Interviewer: A lone tryptophan sits among the charged and polar residues of this site. The target is a DUF4406 domain-containing protein from Bacteroidota, possibly just one domain of it.

Target sequence: MKKCYIAGYIGDLPAEIYTANFEAAKQEVIALGFEPVSPLDLPHCHNRTWCDYMREDLIALLSCHSVYALRNWRKSPGATIEINLALSVGIHIIHQL

Starting antibody Fv: VH: QVQLQESGPGLVKPSQTLSLTCTVSGYSITSELLWNWIRQHPGKGLEWIGYINSVGVTEYNPSLKSRVTISRDTSKNQFSLKLSSVTAADTAVYYCARLGGKHQYWGQGTLVTVSS VL: DVVMTQSPLSLPVTLGQPASISCRSSQSLSHGNVNNYLEWFQQRPGQSPRLLIYGVSYRASGVPDRFSGSGSGTDFTLKISRVEAEDVGVYYCYQTFTSPDTFGQGTKLEIK

Backbone model:
Amino acid sequence: MKKCYIAGYIGDLPAEIYTANFEAAKQEVIALGFEPVSPLDLPHCHNRTWCDYMREDLIALLSCHSVYALRNWRKSPGATIEINLALSVGIHIIHQL
Amino acid sequence: QVQLQESGPGLVKPSQTLSLTCTVSGYSITSELLWNWIRQHPGKGLEWIGYINSVGVTEYNPSLKSRVTISRDTSKNQFSLKLSSVTAADTAVYYCARLGGKHQYWGQGTLVTVSS
Amino acid sequence: DVVMTQSPLSLPVTLGQPASISCRSSQSLSHGNVNNYLEWFQQRPGQSPRLLIYGVSYRASGVPDRFSGSGSGTDFTLKISRVEAEDVGVYYCYQTFTSPDTFGQGTKLEIK
């Protein structure tokens, strides 16, 4: 099954908000017939810098066939990097409604 | 404590460029947040102009996109607004704001009048 | 653009009484089971706006619990259970569902 990376905004949103957004995105990706890859599920342990998390997230993205861009993705510096990388390397971008 | 402060000319002539700067203290503009410009016309409501994020990506209100530029100077911890070809319709109080989350900060606002 | 329509535009209220402000969007702000793209701002006379409610129903830090938000789809409501003198000002709804972000026209709350 092809993997689809979920790119979206977390920022300083409360956990109840961003968790709901990413869980809905997982269900939408499953409904499209792909395996969802959420950065919230990745093992971000040991070193806790933004750069360390970003590198781990980019490795996961590069293992995916496509990226699912959430409607708020432009607000996220991390998602902006992910979408620009996807464009540069030919990973297909699927936009949330 | 986080503080945002607008600065720039209060009077601009028609057809010129409105230029404002927001100075941020107590917080780095390179954090993962959105740095916005919003304006409020006399006796009217609020209009979102656009934002710049922590890596320099911008998004603008389509109604203003052809005339607006938002930029940043990370060495001074500032972000700026330029609005070209102004008319009397651009007279407003301009706010800089950190939006996006349960903690939001607004500058006190600066009135810019476009008049001959 | 999503048009946000507030009602009423002027709201005179007696101190201690409840107040209710309606905000209607020109398209649904819900996506699947997610309903969190609506915020409320307060602008007291002579002051900058401040966040009251985010995610439809969550109070921002420092906002009294007499303020509550509700709604889904196209219809949203801000309620003040007991109006106090400090509540005078203009209230705006604001959507973050679709770019550009847009505000309602504002509701001016006054003490009569």
């Amino acid at each position: 099954m092809k993997k689809c990376y979920i790119a979206g905004y977390i920022g300083d949103l409360p956990a109840e908000i961003y968790t709901a957004n990413f869980e809905a995105a997982k269900q939408e990706v499953i409904a499209l017939g792909f395996e969802p890859v959420s950065p919230l599920d990745l093992p971000h342990c040991h070193n806790r810098t933004w750069c360390d998390y970003m590198r781990e997230d980019l490795i996961a993205l590069l293992s995916c066939h496509s990226v699912y861009a959430l409607r708020n993705w432009r607000k996220s510096p991390g998602a902006t990097i992910e979408i620009n990388l996807a464009l540069s390397v030919g990973i297909h971008i699927i936009h949330q409604l | 404590q986080v503080q945002l402060q607008e600065s720039g000319p209060g009077l601009v002539k028609p057809s010129q460029t409105l230029s404002l700067t927001c100075t941020v203290s107590g917080y780095s503009i390179t954090s993962e947040l959105l740095w916005n410009w919003i304006r409020q016309h006399p006796g009217k409501g609020l209009e979102w102009i656009g934002y710049i994020n922590s890596v320099g990506v911008t998004e603008y209100n389509p109604s203003l996109k052809s005339r607006v530029t938002i930029s940043r100077d990370t060495s001074k911890n500032q972000f700026s607004l330029k609005l070209s070809s102004v008319t009397a319709a651009d007279t407003a109080v301009y706010y800089c704001a950190r939006l996006g989350g349960k903690h939001q900060y607004w500058g006190q606002g600066t009135l810019v009048t476009v008049s001959s | 653009d999503v048009v946000m329509t507030q009602s009423p535009l002027s709201l005179p209220v007696t101190l201690g009484q409840p107040a209710s402000i309606s905000c209607r969007s020109s398209q649904s702000l819900s996506h699947g089971n997610v309903n969190n793209y609506l915020e409320w701002f307060q602008q007291r006379p002579g002051q900058s706006p401040r966040l009251l409610i985010y995610g439809v129903s969550y109070r921002a830090s420092g906002v009294p619990d007499r303020f509550s938000g509700s709604g889904s789809g196209t219809d949203f409501t801000l309620k003040i259970s007991r109006v106090e003198a400090e509540d005078v000002g203009v209230y705006y709804c604001y959507q973050t569902f679709t770019s550009p972000d847009t505000f309602g026209q504002g509701t001016k709350l006054e003490i009569k």

What kind of evidence do we have?

Designer: Every complex is a computed model, and every binding outcome is a prediction drawn from it, with nothing measured. Numbering runs sequentially along each chain. Each step is compared with the parent sequence, the best design so far.

Interviewer: The first step is heavy p.Asn53Gly + p.Val57Ile. In CDR-H2, Asn53 grazes target Arg74 through Pro77, and Val57 grazes target Thr80. What happens?

Designer: Predicted binding is far weaker, with no reliable binding arrangement. Such light contacts hardly explain that, though glycine may loosen the loop.

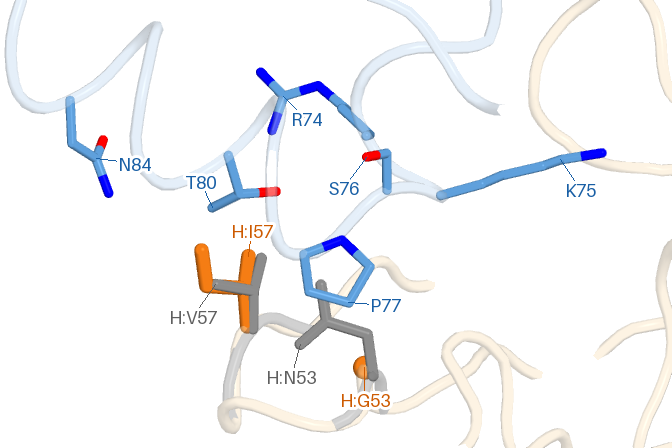
Heavy p.Asn53Gly + p.Val57Ile, overlaid on the parent pose near target Arg74 to Pro77 and Thr80, with old side chains gray, new ones orange and target residues blue. Dashes in these pictures mark polar contacts in a single prediction; only those that persist from model to model count as bonds in the text.

Interviewer: Next is light p.Asn36Ser + p.Thr98Pro. Asn36 rests against target Ile17 and hydrogen-bonds to Asn21; Thr98 hydrogen-bonds to target Arg71.

Designer: A large predicted loss, and the model finds no convincing fit. Serine may fall short of Asn21, while proline lacks threonine's hydroxyl and constrains CDR-L3.

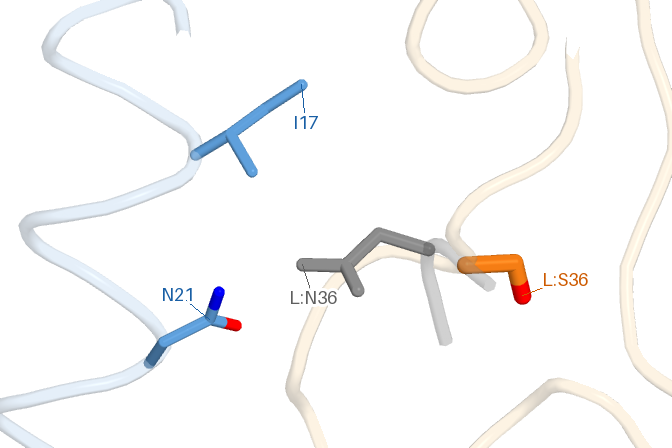
Light p.Asn36Ser beside target Ile17 and Asn21.

Interviewer: What about light p.Val34Met + p.Tyr54Arg? Val34 brushes target Ala20, Asn21 and Ala24, and framework Tyr54 lies against target Pro14 and Ile17.

Designer: That is a much poorer predicted binder, with its placement uncertain. Arginine's charge may suit that nonpolar patch badly, or methionine may crowd the helix.

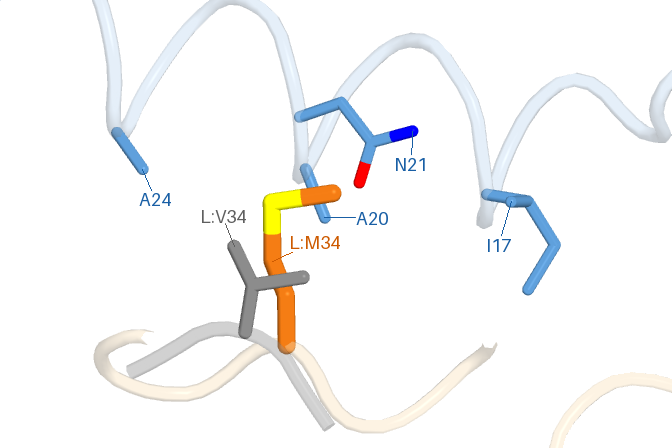
Light p.Val34Met, overlaid on the parent pose near target Ala20, Asn21 and Ala24.

Interviewer: And heavy p.Tyr51Pro + light p.Gly55Lys? Tyr51 leans on target Lys75, while Gly55 just reaches target Ile17.

Designer: Predicted binding is much weaker, and no dependable complex emerges. Proline removes the ring and could distort the strand; lysine may need more room than glycine leaves.

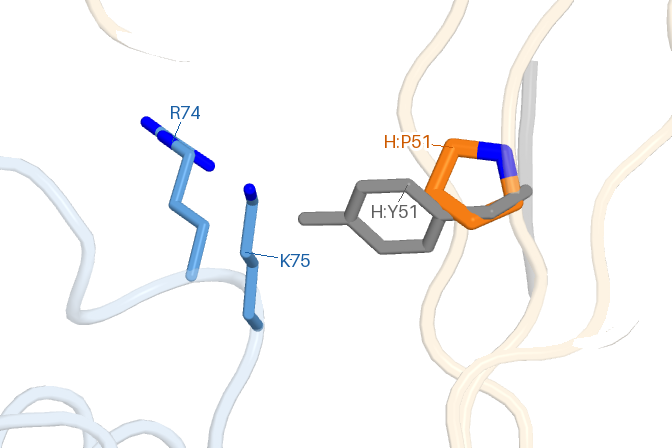
Heavy p.Tyr51Pro, overlaid on the parent pose near target Arg74 and Lys75.

Interviewer: Now light p.Tyr54Asn + p.Tyr58Val. Tyr54 covers target Pro14 and Ile17, and Tyr58 covers target Glu16 and Ile17.

Designer: The predicted loss is large, with no trustworthy docking. Shrinking both rings probably strips nonpolar cover from Ile17.

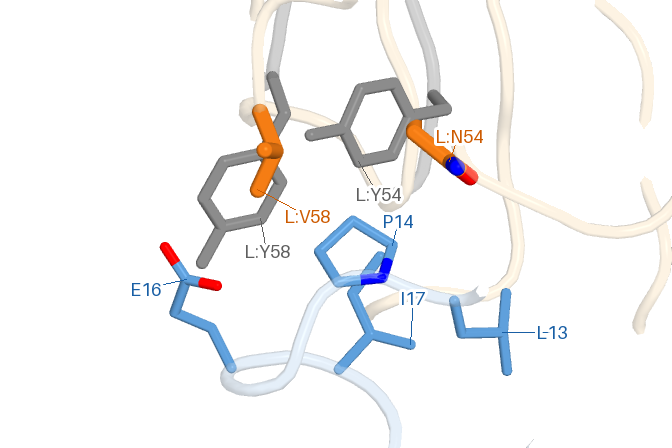
Light p.Tyr54Asn + p.Tyr58Val near target Pro14, Glu16 and Ile17.

Interviewer: Take heavy p.Gly101Ile + light p.Asn36Val. Gly101, in CDR-H3, skims target Asp12 and Leu13; Asn36 has its hydrogen bond to target Asn21.

Designer: A far poorer predicted binder, again without a settled position. Valine cannot make that bond, and isoleucine may crowd the loop. Both Asn36 replacements accompany losses, though neither comes alone.

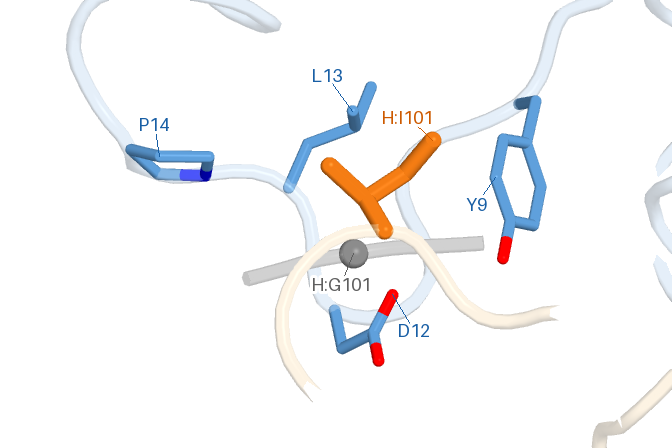
Heavy p.Gly101Ile near target Asp12 and Leu13.

Interviewer: How does heavy p.Tyr51Trp + light p.Ser99Asp fare? Tyr51 contacts target Lys75, and Ser99 has no lasting contact.

Designer: Predicted binding is far stronger, and this becomes the parent sequence. Trp51 keeps the Lys75 contact, Asp99 lightly touches target Asn72 and Lys75, and heavy Glu59 gains a salt bridge to target Arg74. A broader ring and an added negative charge both plausibly suit this basic stretch, so the credit cannot be assigned.

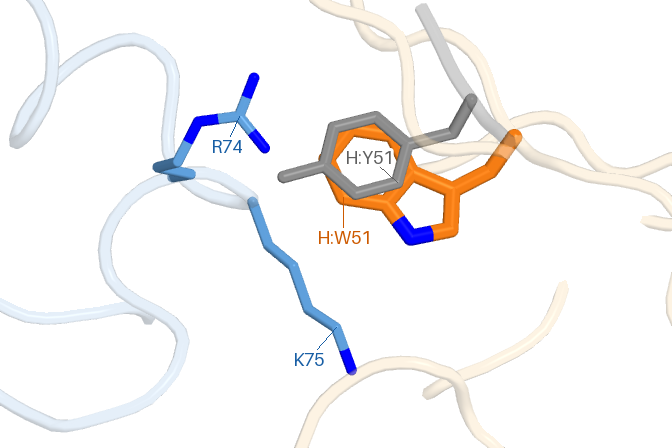
Heavy p.Tyr51Trp beside target Arg74 and Lys75.

Interviewer: Then comes light p.Tyr54Ile + p.Thr96Val. Tyr54 sits on target Pro14 and Ile17, here also hydrogen-bonding to Glu16. Thr96's backbone bonds to target Asn72.

Designer: A predicted gain, and both replacements carry forward. Ile54 keeps the nonpolar contacts without the Glu16 bond, while Val96 only grazes target Lys75. Heavy Val55 gains contact with target Thr80, heavy Gly100 with Tyr9 and heavy Lys102 with Asp12, although heavy Leu34 leaves Tyr9. Considering arginine and asparagine earlier, position 54 seems to need nonpolar character more than a ring.

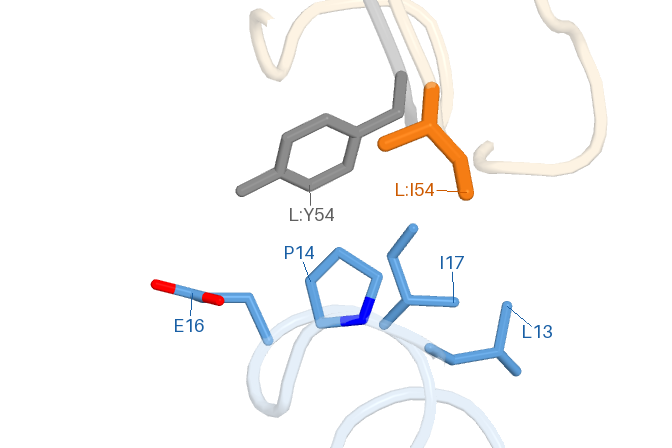
Light p.Tyr54Ile near target Pro14, Glu16 and Ile17.

Interviewer: What of heavy p.Ser54Thr + light p.Asp101Gly? Ser54 brushes target Pro77, and Asp101 forms a salt bridge with target Lys75.

Designer: Predicted binding is weaker. Thr54 still only brushes Pro77, and Gly101 loses touch with the target. The missing bridge might matter, but so might threonine's branching.

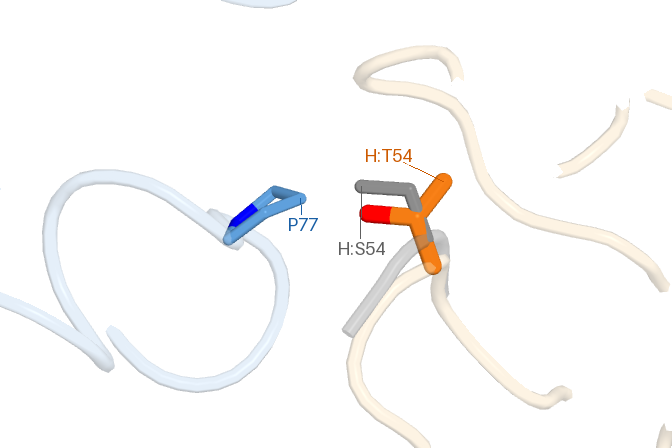
Heavy p.Ser54Thr beside target Pro77.

Interviewer: Consider heavy p.Asn53Asp + light p.Tyr37Glu. Asn53 now hydrogen-bonds to the backbone of target Arg74, and Tyr37 rests on target Arg71.

Designer: It brings a large predicted loss and no credible complex. Aspartate lacks asparagine's hydrogen-bond donor, and glutamate lacks tyrosine's flat face. Adding acids near arginines is apparently not enough.

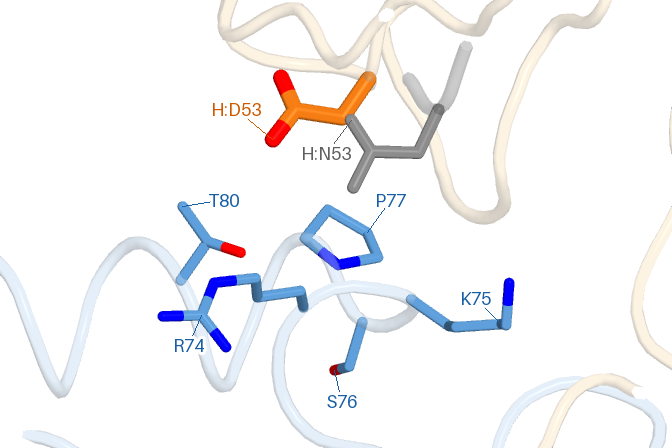
Heavy p.Asn53Asp near target Arg74 to Pro77.

Interviewer: Next, heavy p.Leu33Asp + light p.Asp101Ser. Leu33 lies against target Asp12, and Asp101 pairs with target Lys75.

Designer: Predicted binding is about the same, so the parent sequence stays. Asp33 puts like charge near Asp12, Ser101 loses the bridge, and heavy Val55 leaves target Thr80. New contacts from heavy Lys102 and His103 to Asp12 may compensate.

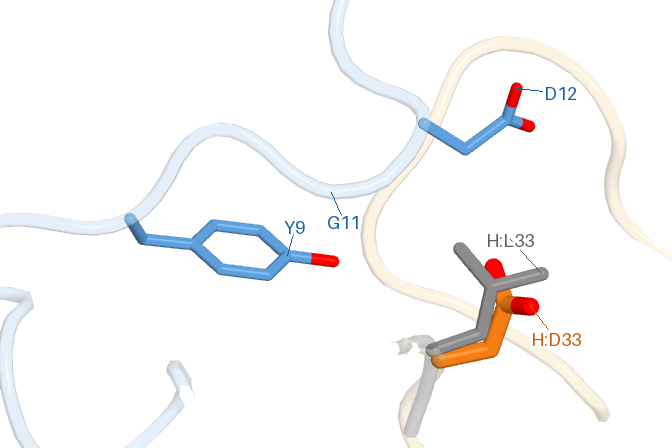
Heavy p.Leu33Asp near target Gly11 and Asp12.

Interviewer: And heavy p.Trp51Tyr + p.His103Pro? Trp51 spans target Arg74 and Lys75, while His103 hydrogen-bonds to target Asp12 through backbone and side chain.

Designer: This is a much poorer predicted binder. Tyr51 reaches only Lys75, and Pro103, unable to donate hydrogen bonds, hardly meets Asp12. Heavy Glu59 gains packing against Arg74, but heavy Thr58 loses its bond there and heavy Lys102 its packing on Asp12. Either replacement could be responsible.

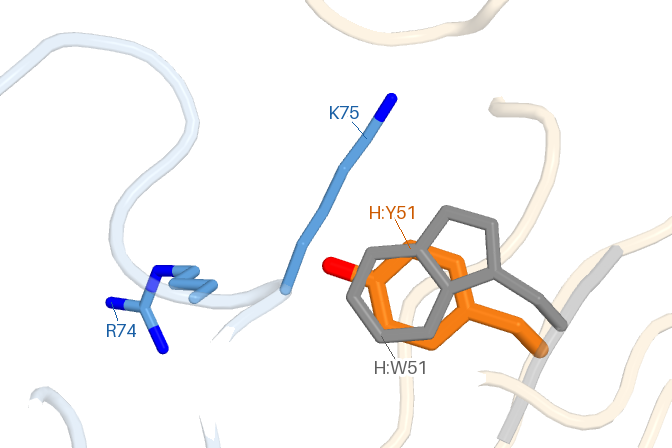
Heavy p.Trp51Tyr beside target Arg74 and Lys75.

Interviewer: Now light p.Thr98Asp + p.Pro100Val. In this parent sequence Thr98 only grazes target Arg71, and Pro100 makes no consistent contact.

Designer: Predicted binding is stronger, and the pair enters the parent sequence. Asp98 forms a salt bridge with Arg71 and a backbone hydrogen bond to target Lys75. Light Asp99 now bonds to target Asn72 and Arg74, and heavy Val57 meets Arg74. Charge pairing is a likely contributor, though Val100, still away from the target, may let the loop adjust.

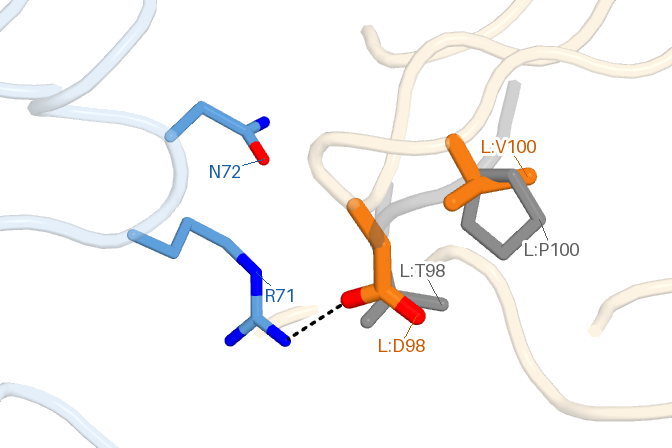
Light p.Thr98Asp + p.Pro100Val near target Arg71 and Asn72.

Interviewer: What about light p.His31Phe + p.Phe97Gly? His31 hydrogen-bonds to target Glu28, Arg71 and Gln96. Phe97 lies on Arg71, its backbone bonding to Arg71 and Asn72.

Designer: A predicted loss. Phe31 merely rests against Arg71, and Gly97 loses contact. Light Val96 and Asp99 also lose their backbone bonds to Asn72, although heavy Asn53 gains a bond to target Lys75's backbone. Phenylalanine cannot reproduce histidine's polar links, and glycine probably slackens CDR-L3.

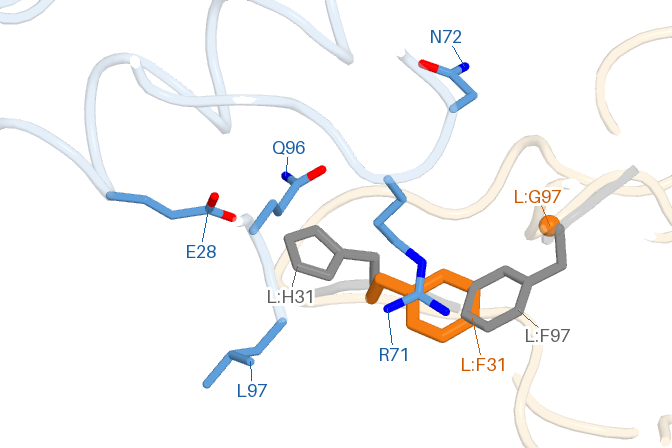
Light p.His31Phe + p.Phe97Gly near target Glu28, Arg71, Asn72 and Gln96.

Interviewer: Take heavy p.Leu34Phe + light p.Asp101Gly. Leu34 touches target Lys75, which is also Asp101's salt-bridge partner.

Designer: Predicted binding is essentially unchanged, and neither replacement is kept. Phe34 reaches target Tyr9 as well as Lys75, while Gly101 gives up the bridge. The ring may offset that, or the bridge may contribute little, since removing it does not consistently bring a predicted loss.

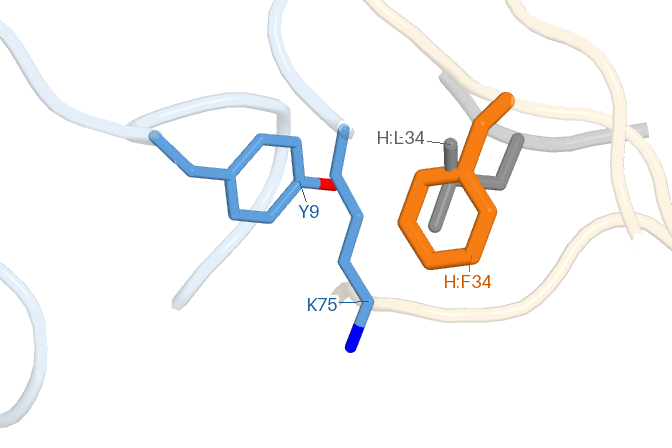
Heavy p.Leu34Phe near target Tyr9 and Lys75.

Interviewer: And heavy p.Gly101Glu + light p.Asp98Glu? Gly101 skims target Asp12 and Leu13; Asp98 bonds to target Arg71 and Lys75.

Designer: That is a poorer predicted binder. Glu98 keeps the charge but only brushes target Arg71, Asn72 and Lys75, suggesting that length matters. Glu101 grazes the like-charged Asp12, and heavy Gly100 loses its bond to target Tyr9. As with isoleucine, a side chain at heavy 101 may disturb the loop.

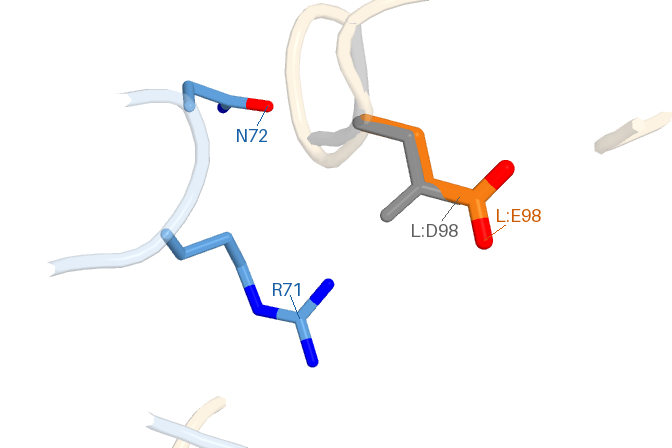
Light p.Asp98Glu near target Arg71 and Asn72.

Interviewer: Which design comes out best overall?

Designer: The one carrying heavy p.Tyr51Trp with light p.Tyr54Ile + p.Thr96Val + p.Thr98Asp + p.Ser99Asp + p.Pro100Val. It is a far better predicted binder than the start, with a confidently modeled interface in which heavy Glu32 contacts that lone tryptophan, target Trp50.

Final sequence: VH: QVQLQESGPGLVKPSQTLSLTCTVSGYSITSELLWNWIRQHPGKGLEWIGWINSVGVTEYNPSLKSRVTISRDTSKNQFSLKLSSVTAADTAVYYCARLGGKHQYWGQGTLVTVSS VL: DVVMTQSPLSLPVTLGQPASISCRSSQSLSHGNVNNYLEWFQQRPGQSPRLLIIGVSYRASGVPDRFSGSGSGTDFTLKISRVEAEDVGVYYCYQVFDDVDTFGQGTKLEIK

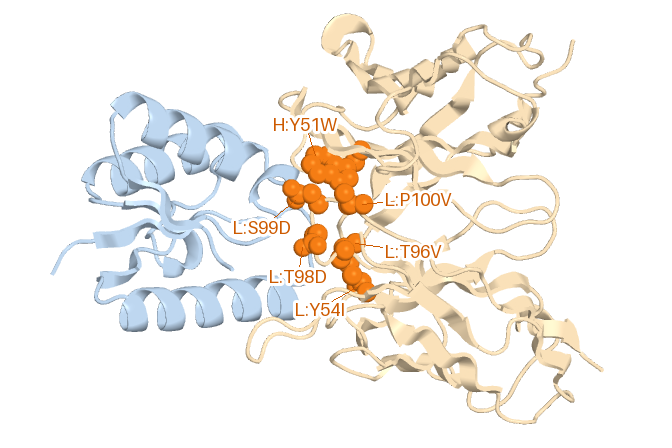
The whole final complex, target pale blue and binder pale orange, with side chains that differ from the start as orange spheres.

Interviewer: So what does this target want from a binder?

Designer: With replacements always paired, individual preferences are inferences. The predictions favor well-placed acids around target Arg71, Arg74 and Lys75: aspartate at light 98 and 99 and glutamate at heavy 59, with light Asp101 apparently less essential. They also favor rings against those long side chains, from heavy Trp51 and light Tyr37 and Phe97.

Target Asp12 suits the positive charge of heavy Arg98 and hydrogen bonds from heavy His103, while target Pro14 and Ile17 suit nonpolar cover from light Ile54 and Tyr58. Light His31, light Asn36 and heavy Asn53 seem best kept for their hydrogen bonds.

The predictions argue against proline at contact positions, bulk at heavy Gly101, polar or charged residues at light 54, and a longer acid at light 98.